Biochemist: How does a nanobody grip a surface that mixes charged side chains, hydrophobic patches and exposed loop backbone? Our target is a putative gamma-glutamylcyclotransferase from Flavobacteriaceae.

Target: MSAIALKQEETENLFIYGTLAFKEVQRSLFKRLVPTEEDSLKNYSKDHIRLPDIPEGSIYPILKFTGNPEDEVKGHVLKITRHELTFTDAYEGESYLRKQVNLKSGLEAWCYVAP

Starting nanobody: EVQLVESGGGLVQPGGSLRLSCAASGRTSSLFMMAWFRQAPGQEREFVAGIVGRIGLPLYADSVRGRFTNSRDNSKNTLYLQMNSLRAEDTAVYYCAATEYNSADSDDMSDLFDYWGQGTLVTVSS

Backbone model:
């Protein structure tokens, strides 16, 4: 694998439902604006909890699998590099697990969920 | 409940500097983001700068990038805005704002914020 081929394979989709969709956050975190499109995740509902992984004790969204196709979480899909995923992991914190999901559009994407 | 009190506003000449402070009190350990907004007469309130998340990621509006620096002192629960190279168009009431939530249902960043201060006036004039 050449270095050029490795770069071409690094692009990932990340579904987000928090502040990563704001251009100010993207510019600070990625040093660029990334392709961002509206999408949604079916069979889940969104709630909020205070995570024990402080120092801040902030209120974080948590996705609950409901199995009900009427339930839907609206958000955005970001097209970022695999390297940039390490930045989003740091931003979201250690209290989340990153897993693959299938979006309403049919797109496969990463999503942060509670462990 | 969180209370926010701004201070440090005043009259300054173009090219000058001011430092604003926002003291937070109450349940401040849960704050996800603190930010500065400003509103000039006849204008909509606009985002200026902020600090977000546990990593303390600094955010800036394009109009102030390179001139303003914000920082947060967690031990005093205080957000600062160092404003350098001030221009007449920086004249506004500056508001401190805070939110506990990393969740966005709107394209308008101001809709994230549940807690607002009363504002401090900055006037940049010869």

Structural biologist: Every structure and binding outcome here is computed, not measured. Numbering is sequential along each chain, rather than by an antibody scheme.

Biochemist: Take Y101W and N102Y in the binder's CDR3. Y101 touches target H48 and I59; N102 hydrogen-bonds to target T19, I59 and E92. How does this mutant fare against the start?

Structural biologist: Far worse, by prediction, with no reliable pose. Larger rings may disrupt that polar network, but I can't separate the two mutations.

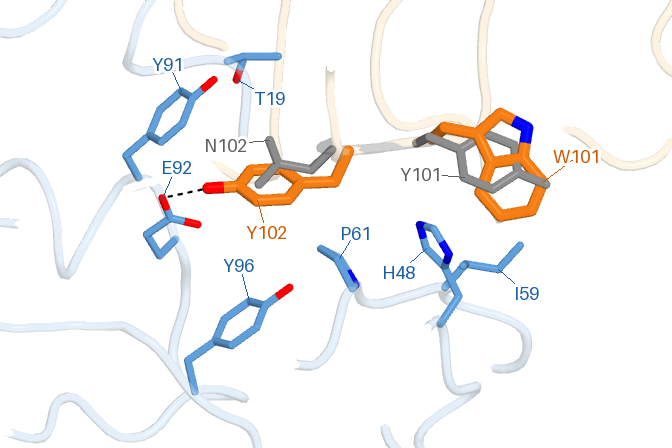
N102Y and Y101W near target T19, H48, I59 and E92, with old side chains gray, new ones orange and target residues blue. These views use one predicted model apiece and draw its polar contacts as dashes; some don't hold up in repeat predictions, and the text doesn't count them.

Biochemist: What's the outcome of S29L, S30N, F32T and A104H? In CDR1, S29 grazes target P55 and E56, S30 bonds to target S58, and F32 touches target T19. CDR3's A104 meets target G18 and F22.

Structural biologist: A large predicted reduction. No dependable complex emerges to explain it.

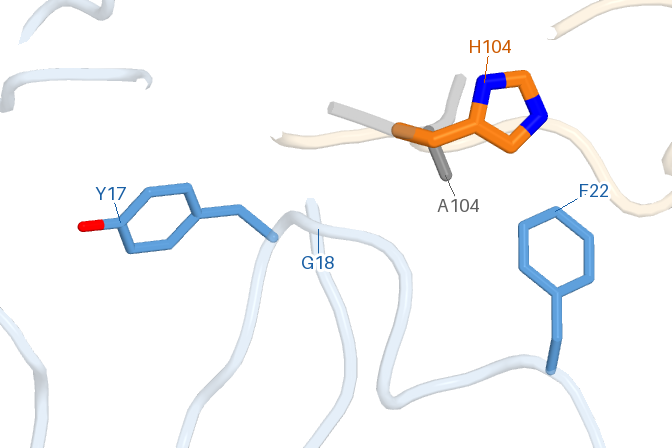
A104H, overlaid on the earlier pose, near target Y17, G18 and F22.

Biochemist: Rate R27L. This CDR1 arginine sits near target R50.

Structural biologist: Beneficial, the predictions say, so it becomes the running best. L27 makes no lasting contact, but binder T28, S29 and S30 gain contacts with target R50, I59 and G57, respectively. Removing repulsion between positive charges probably lets the loop settle.

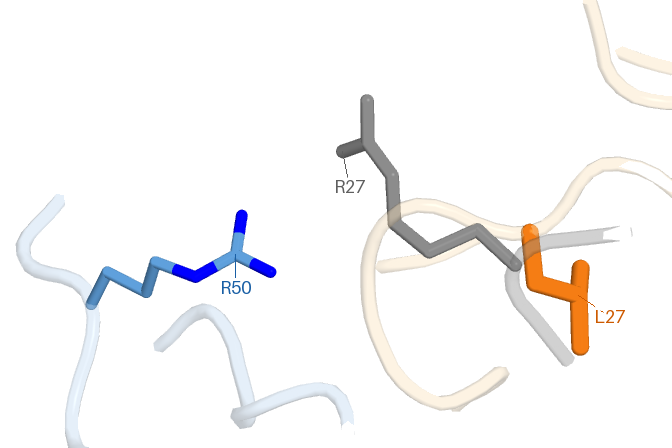
R27L beside target R50.

Biochemist: How do T28G, L57Q, L59M and D107E rank? Binder T28's backbone bonds to target R50, and D107 lies near target E38. In CDR2, L57 contacts target S28, L29 and Y91, and L59 target E24 and V25.

Structural biologist: Far below the running best in predicted binding, without a credible pose. A polar glutamine may suit L57's largely hydrophobic surroundings poorly.

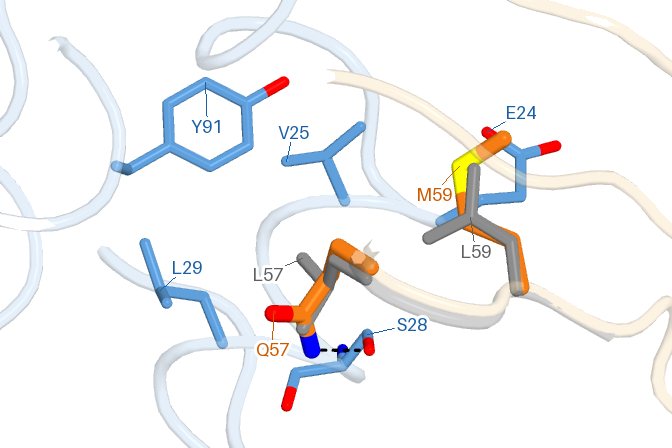
L57Q and L59M near target E24, V25, S28, L29 and Y91.

Biochemist: Which way does binding move with P58A and L59V? Binder P58's backbone bonds to target S28, beside L59's contacts with target E24 and V25.

Structural biologist: Upward, as modelled, and both carry forward. Those contacts persist, while binder F32 gains target Y91 and binder S103 gains target P61. Smaller side chains may seat the nanobody better against this helix.

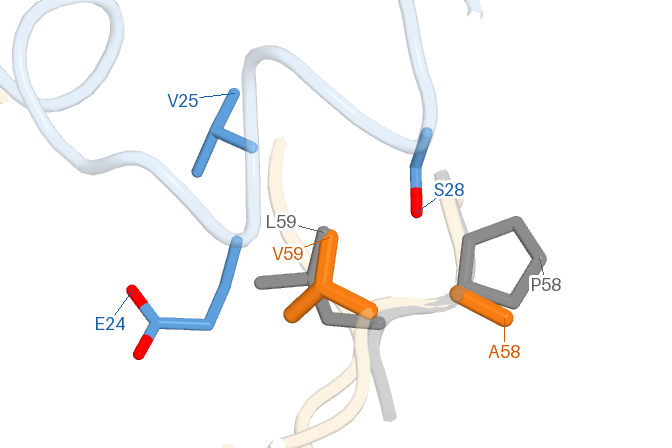
L59V and P58A near target E24, V25 and S28.

Biochemist: What's the likely effect of S30N, V52T, A104Y and S106G? Binder S30 touches target I54, G57 and S58; V52, target Y91; A104, target Y17, G18 and F22. Binder S106 skims target F22.

Structural biologist: A predicted gain, making this the running best. N30 bonds to the target backbone at I54, E56 and G57, as suits an amide. T52 adds a hydrogen bond to target Y91, Y104 adds a backbone bond to target K46, and G106 has no stable contact. Binder R54 also engages target Y91 and E92. No mutation earns sole credit, and S30N appeared in an earlier losing combination.

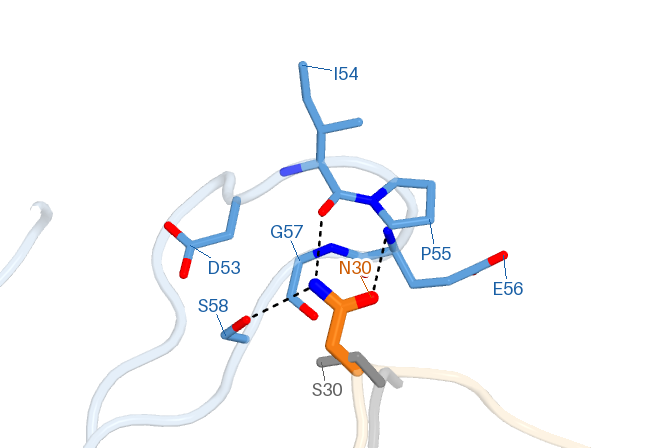
S30N beside the target's D53 to S58 stretch.

Biochemist: How does L112V fare? This CDR3 leucine rests on target T19.

Structural biologist: About equally in the predictions, so leucine stays. Valine touches target T19 and F22, suggesting either hydrophobic side chain suffices.

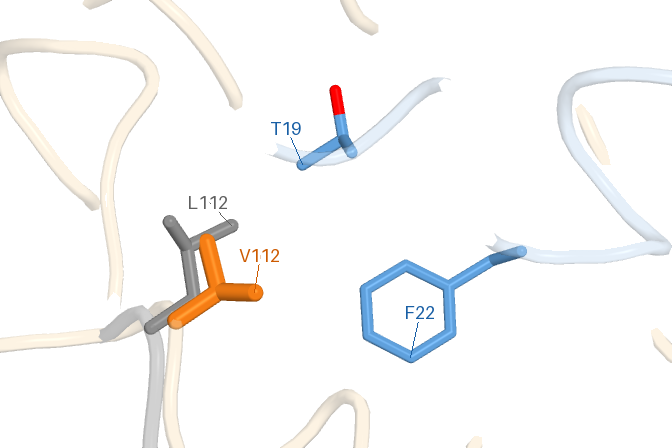
L112V near target T19 and F22.

Biochemist: What comes of F32Y and L57G? Both binder residues contact target Y91, and L57 also covers target S28 and L29.

Structural biologist: A large reduction in computed binding, and no trustworthy pose. Glycine removes a hydrophobic side chain while tyrosine adds a hydroxyl to accommodate; either could matter.

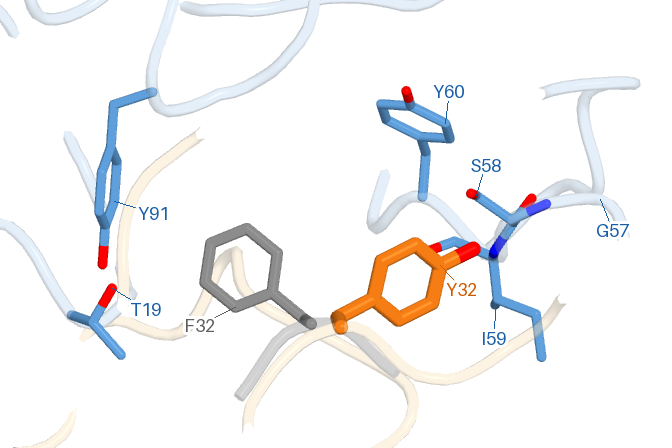
F32Y, overlaid on the earlier pose, near target T19, Y60 and Y91.

Biochemist: Rate R54Y and I55T in CDR2. R54 bonds to target S58, I59 and Y91 and lies against target Y60, E92 and G93. I55 contacts target A90 and Y91.

Structural biologist: Very harmful, by prediction. Y54 retains only target G93, T55 just brushes target A90, and CDR1 loses contacts. A rigid ring probably cannot reproduce arginine's reach and hydrogen bonding.

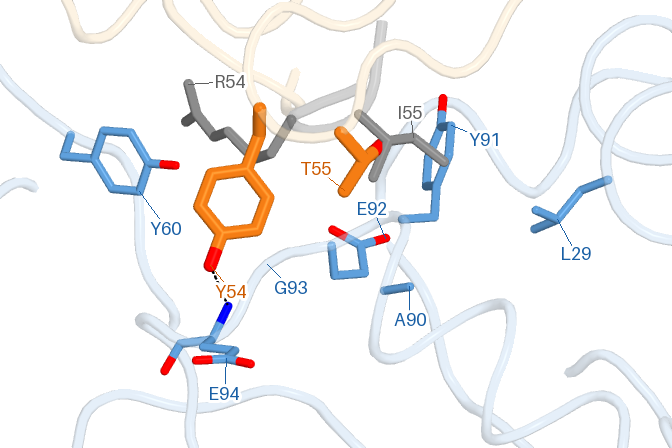
R54Y and I55T near target Y60, A90, Y91, E92 and G93.

Biochemist: Where do L27M, R54M, I55D and Y104M rank? Binder L27 grazes target E56, R54 and I55 hold the patch around target Y91, and Y104 meets target Y17, G18, F22 and K46.

Structural biologist: Below the running best, as computed. M27 has no lasting contact, and M104 preserves tyrosine's contacts. M54 keeps some packing but loses the bonds to target S58 and I59, while D55 scarcely reaches its hydrophobic patch. Those CDR2 losses plausibly explain the drop.

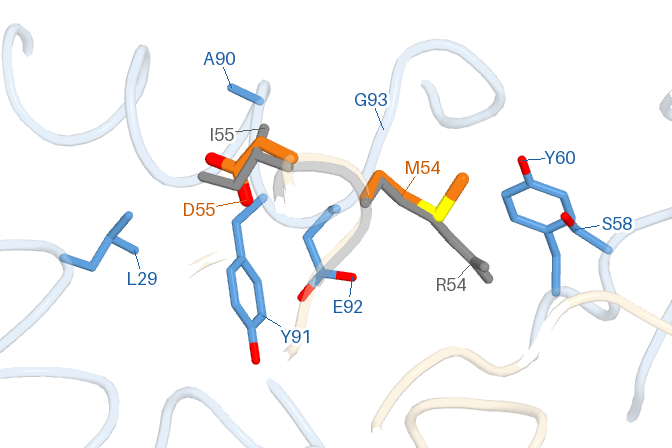
R54M and I55D near target S58, Y60, A90, Y91 and E92.

Biochemist: Which direction for S29L, M33S, Y101W and D105T? Binder S29 touches target I59, M33 grazes target T19, Y101 contacts target I59 and P61, and D105 forms a salt bridge with target K46.

Structural biologist: Sharply downward in the predictions, with no convincing pose. Threonine cannot make that salt bridge, though S29L and Y101W each appeared in earlier losses too.

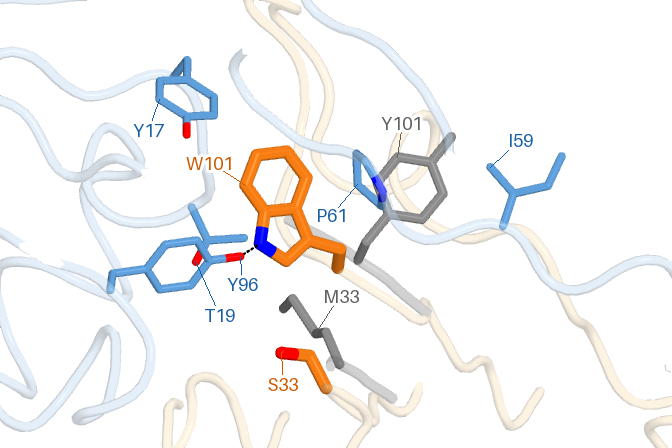
Y101W and M33S near target Y17, T19, I59 and P61.

Biochemist: What's the likely effect of N102D? Binder N102 lies against target G18 and bonds to target T19 and E92.

Structural biologist: No real predicted change, so asparagine stays. Aspartate keeps the G18 and T19 contacts but trades the E92 bond for neighbouring negative charges. The T19 bonds may matter more.

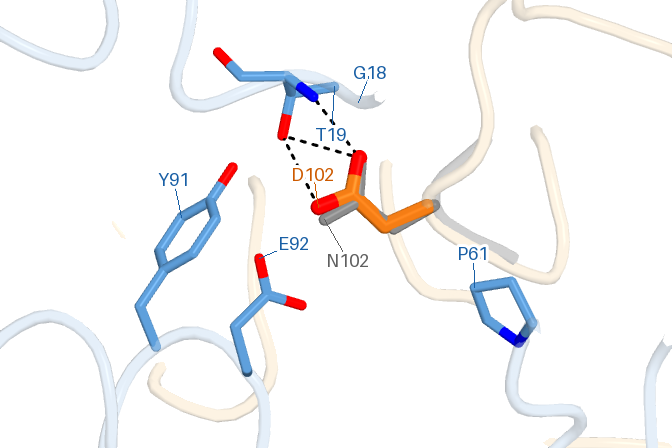
N102D near target G18, T19 and E92.

Biochemist: How do S29V and G53I fare? Binder S29 contacts target I59, and CDR2's G53 skims target Y91.

Structural biologist: Far worse, as modelled. V29 touches target R50 and I59, but I53 finds no stable partner, and binder T28 and N30 lose hydrogen bonds. Added bulk may displace the loops.

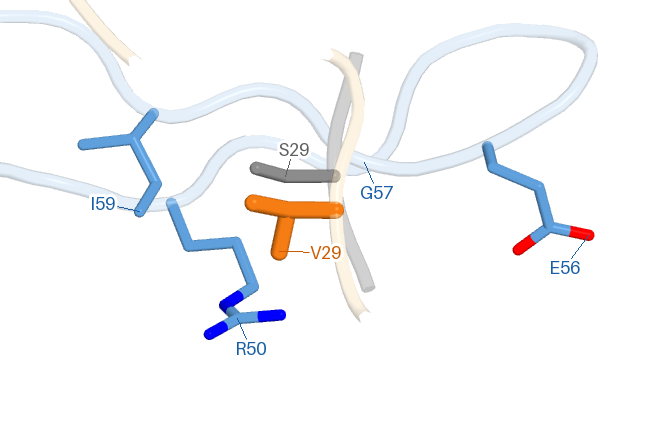
S29V near target R50, E56, G57 and I59.

Biochemist: What's the outcome of S29G, G53A, Y101F and D105A? The original residues meet target I59, Y91, I59 with P61, and K46, respectively.

Structural biologist: A large predicted reduction. G29 bonds to target S58, A53 has no lasting contact, and F101 meets target H48 and I59. A105 gives up the salt bridge and CDR1 loses several bonds, so the cost is possibly shared.

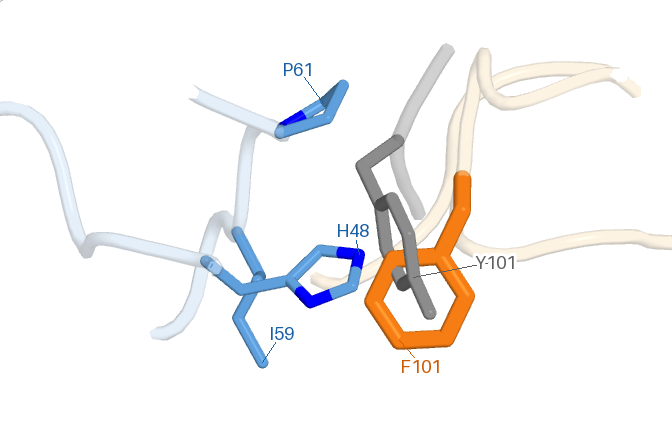
Y101F near target H48, I59 and P61.

Biochemist: Rate T28Y and E100I. Binder T28's backbone bonds to target R50, and CDR3's E100 rests on target I59.

Structural biologist: Very harmful, the predictions suggest. I100 still touches target I59, but Y28 loses its hold, and binder S29 and N30 shed contacts. CDR1 probably shifts away from its favored position.

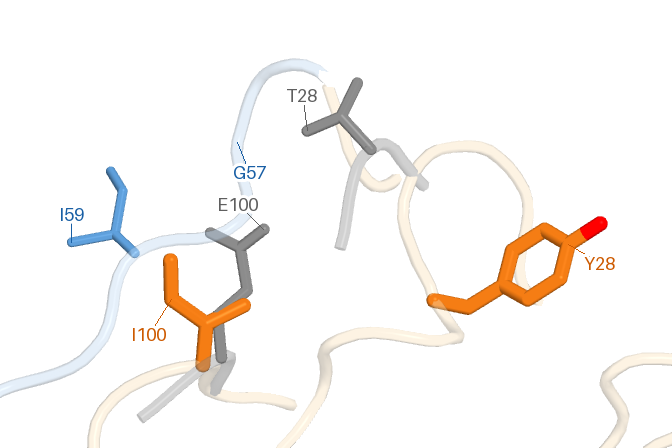
T28Y and E100I near target G57 and I59, with the old binder overlaid on the new pose.

Biochemist: How do R54S and S103W rank? Binder R54 spans target S58 to Y60 and Y91 to G93. CDR3's S103 touches target Y17 and P61 and bonds to target K46.

Structural biologist: Far below the running best, by prediction. S54 bonds to the target backbone at Y91 and E92 but seems too short to bridge both stretches. W103 keeps its neighbours but loses the K46 hydrogen bond, and binder N30 loses contacts.

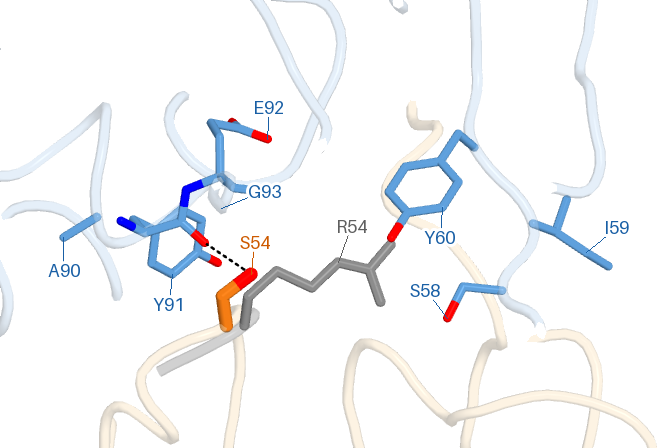
R54S near target S58, I59, Y60, Y91 and E92.

Biochemist: Which design is best overall?

Structural biologist: The one carrying R27L, S30N, V52T, P58A, L59V, A104Y and S106G. It is predicted to bind far better than the start, with a confidently modelled interface.

Final nanobody: EVQLVESGGGLVQPGGSLRLSCAASGLTSNLFMMAWFRQAPGQEREFVAGITGRIGLAVYADSVRGRFTNSRDNSKNTLYLQMNSLRAEDTAVYYCAATEYNSYDGDDMSDLFDYWGQGTLVTVSS

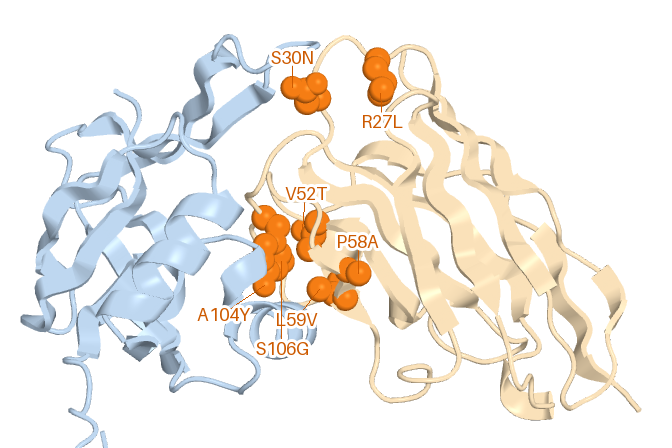
The final complex, with the target pale blue, the binder pale orange and side chains that differ from the start as orange spheres.

Biochemist: So what does this target want?

Structural biologist: In CDR1, the predictions favor an uncharged residue at 27, near target R50, and T28, S29 and N30 holding the stretch from target R50 to I59. Around target Y91, they favor hydrophobic F32, I55 and L57, a hydroxyl at 52, and long, hydrogen-bonding R54, with compact A58 and V59 against the nearby helix. In CDR3, they favor Y101 on target I59 and P61, asparagine or aspartate at 102 for target T19, and S103 and acidic D105 for target K46.

They disfavor combinations that replace binder G53 or R54, strip hydrophobic bulk from 55 or 57, enlarge 101 to 103, or remove D105's charge. Those mutations all came with others, so each individual warning remains an inference.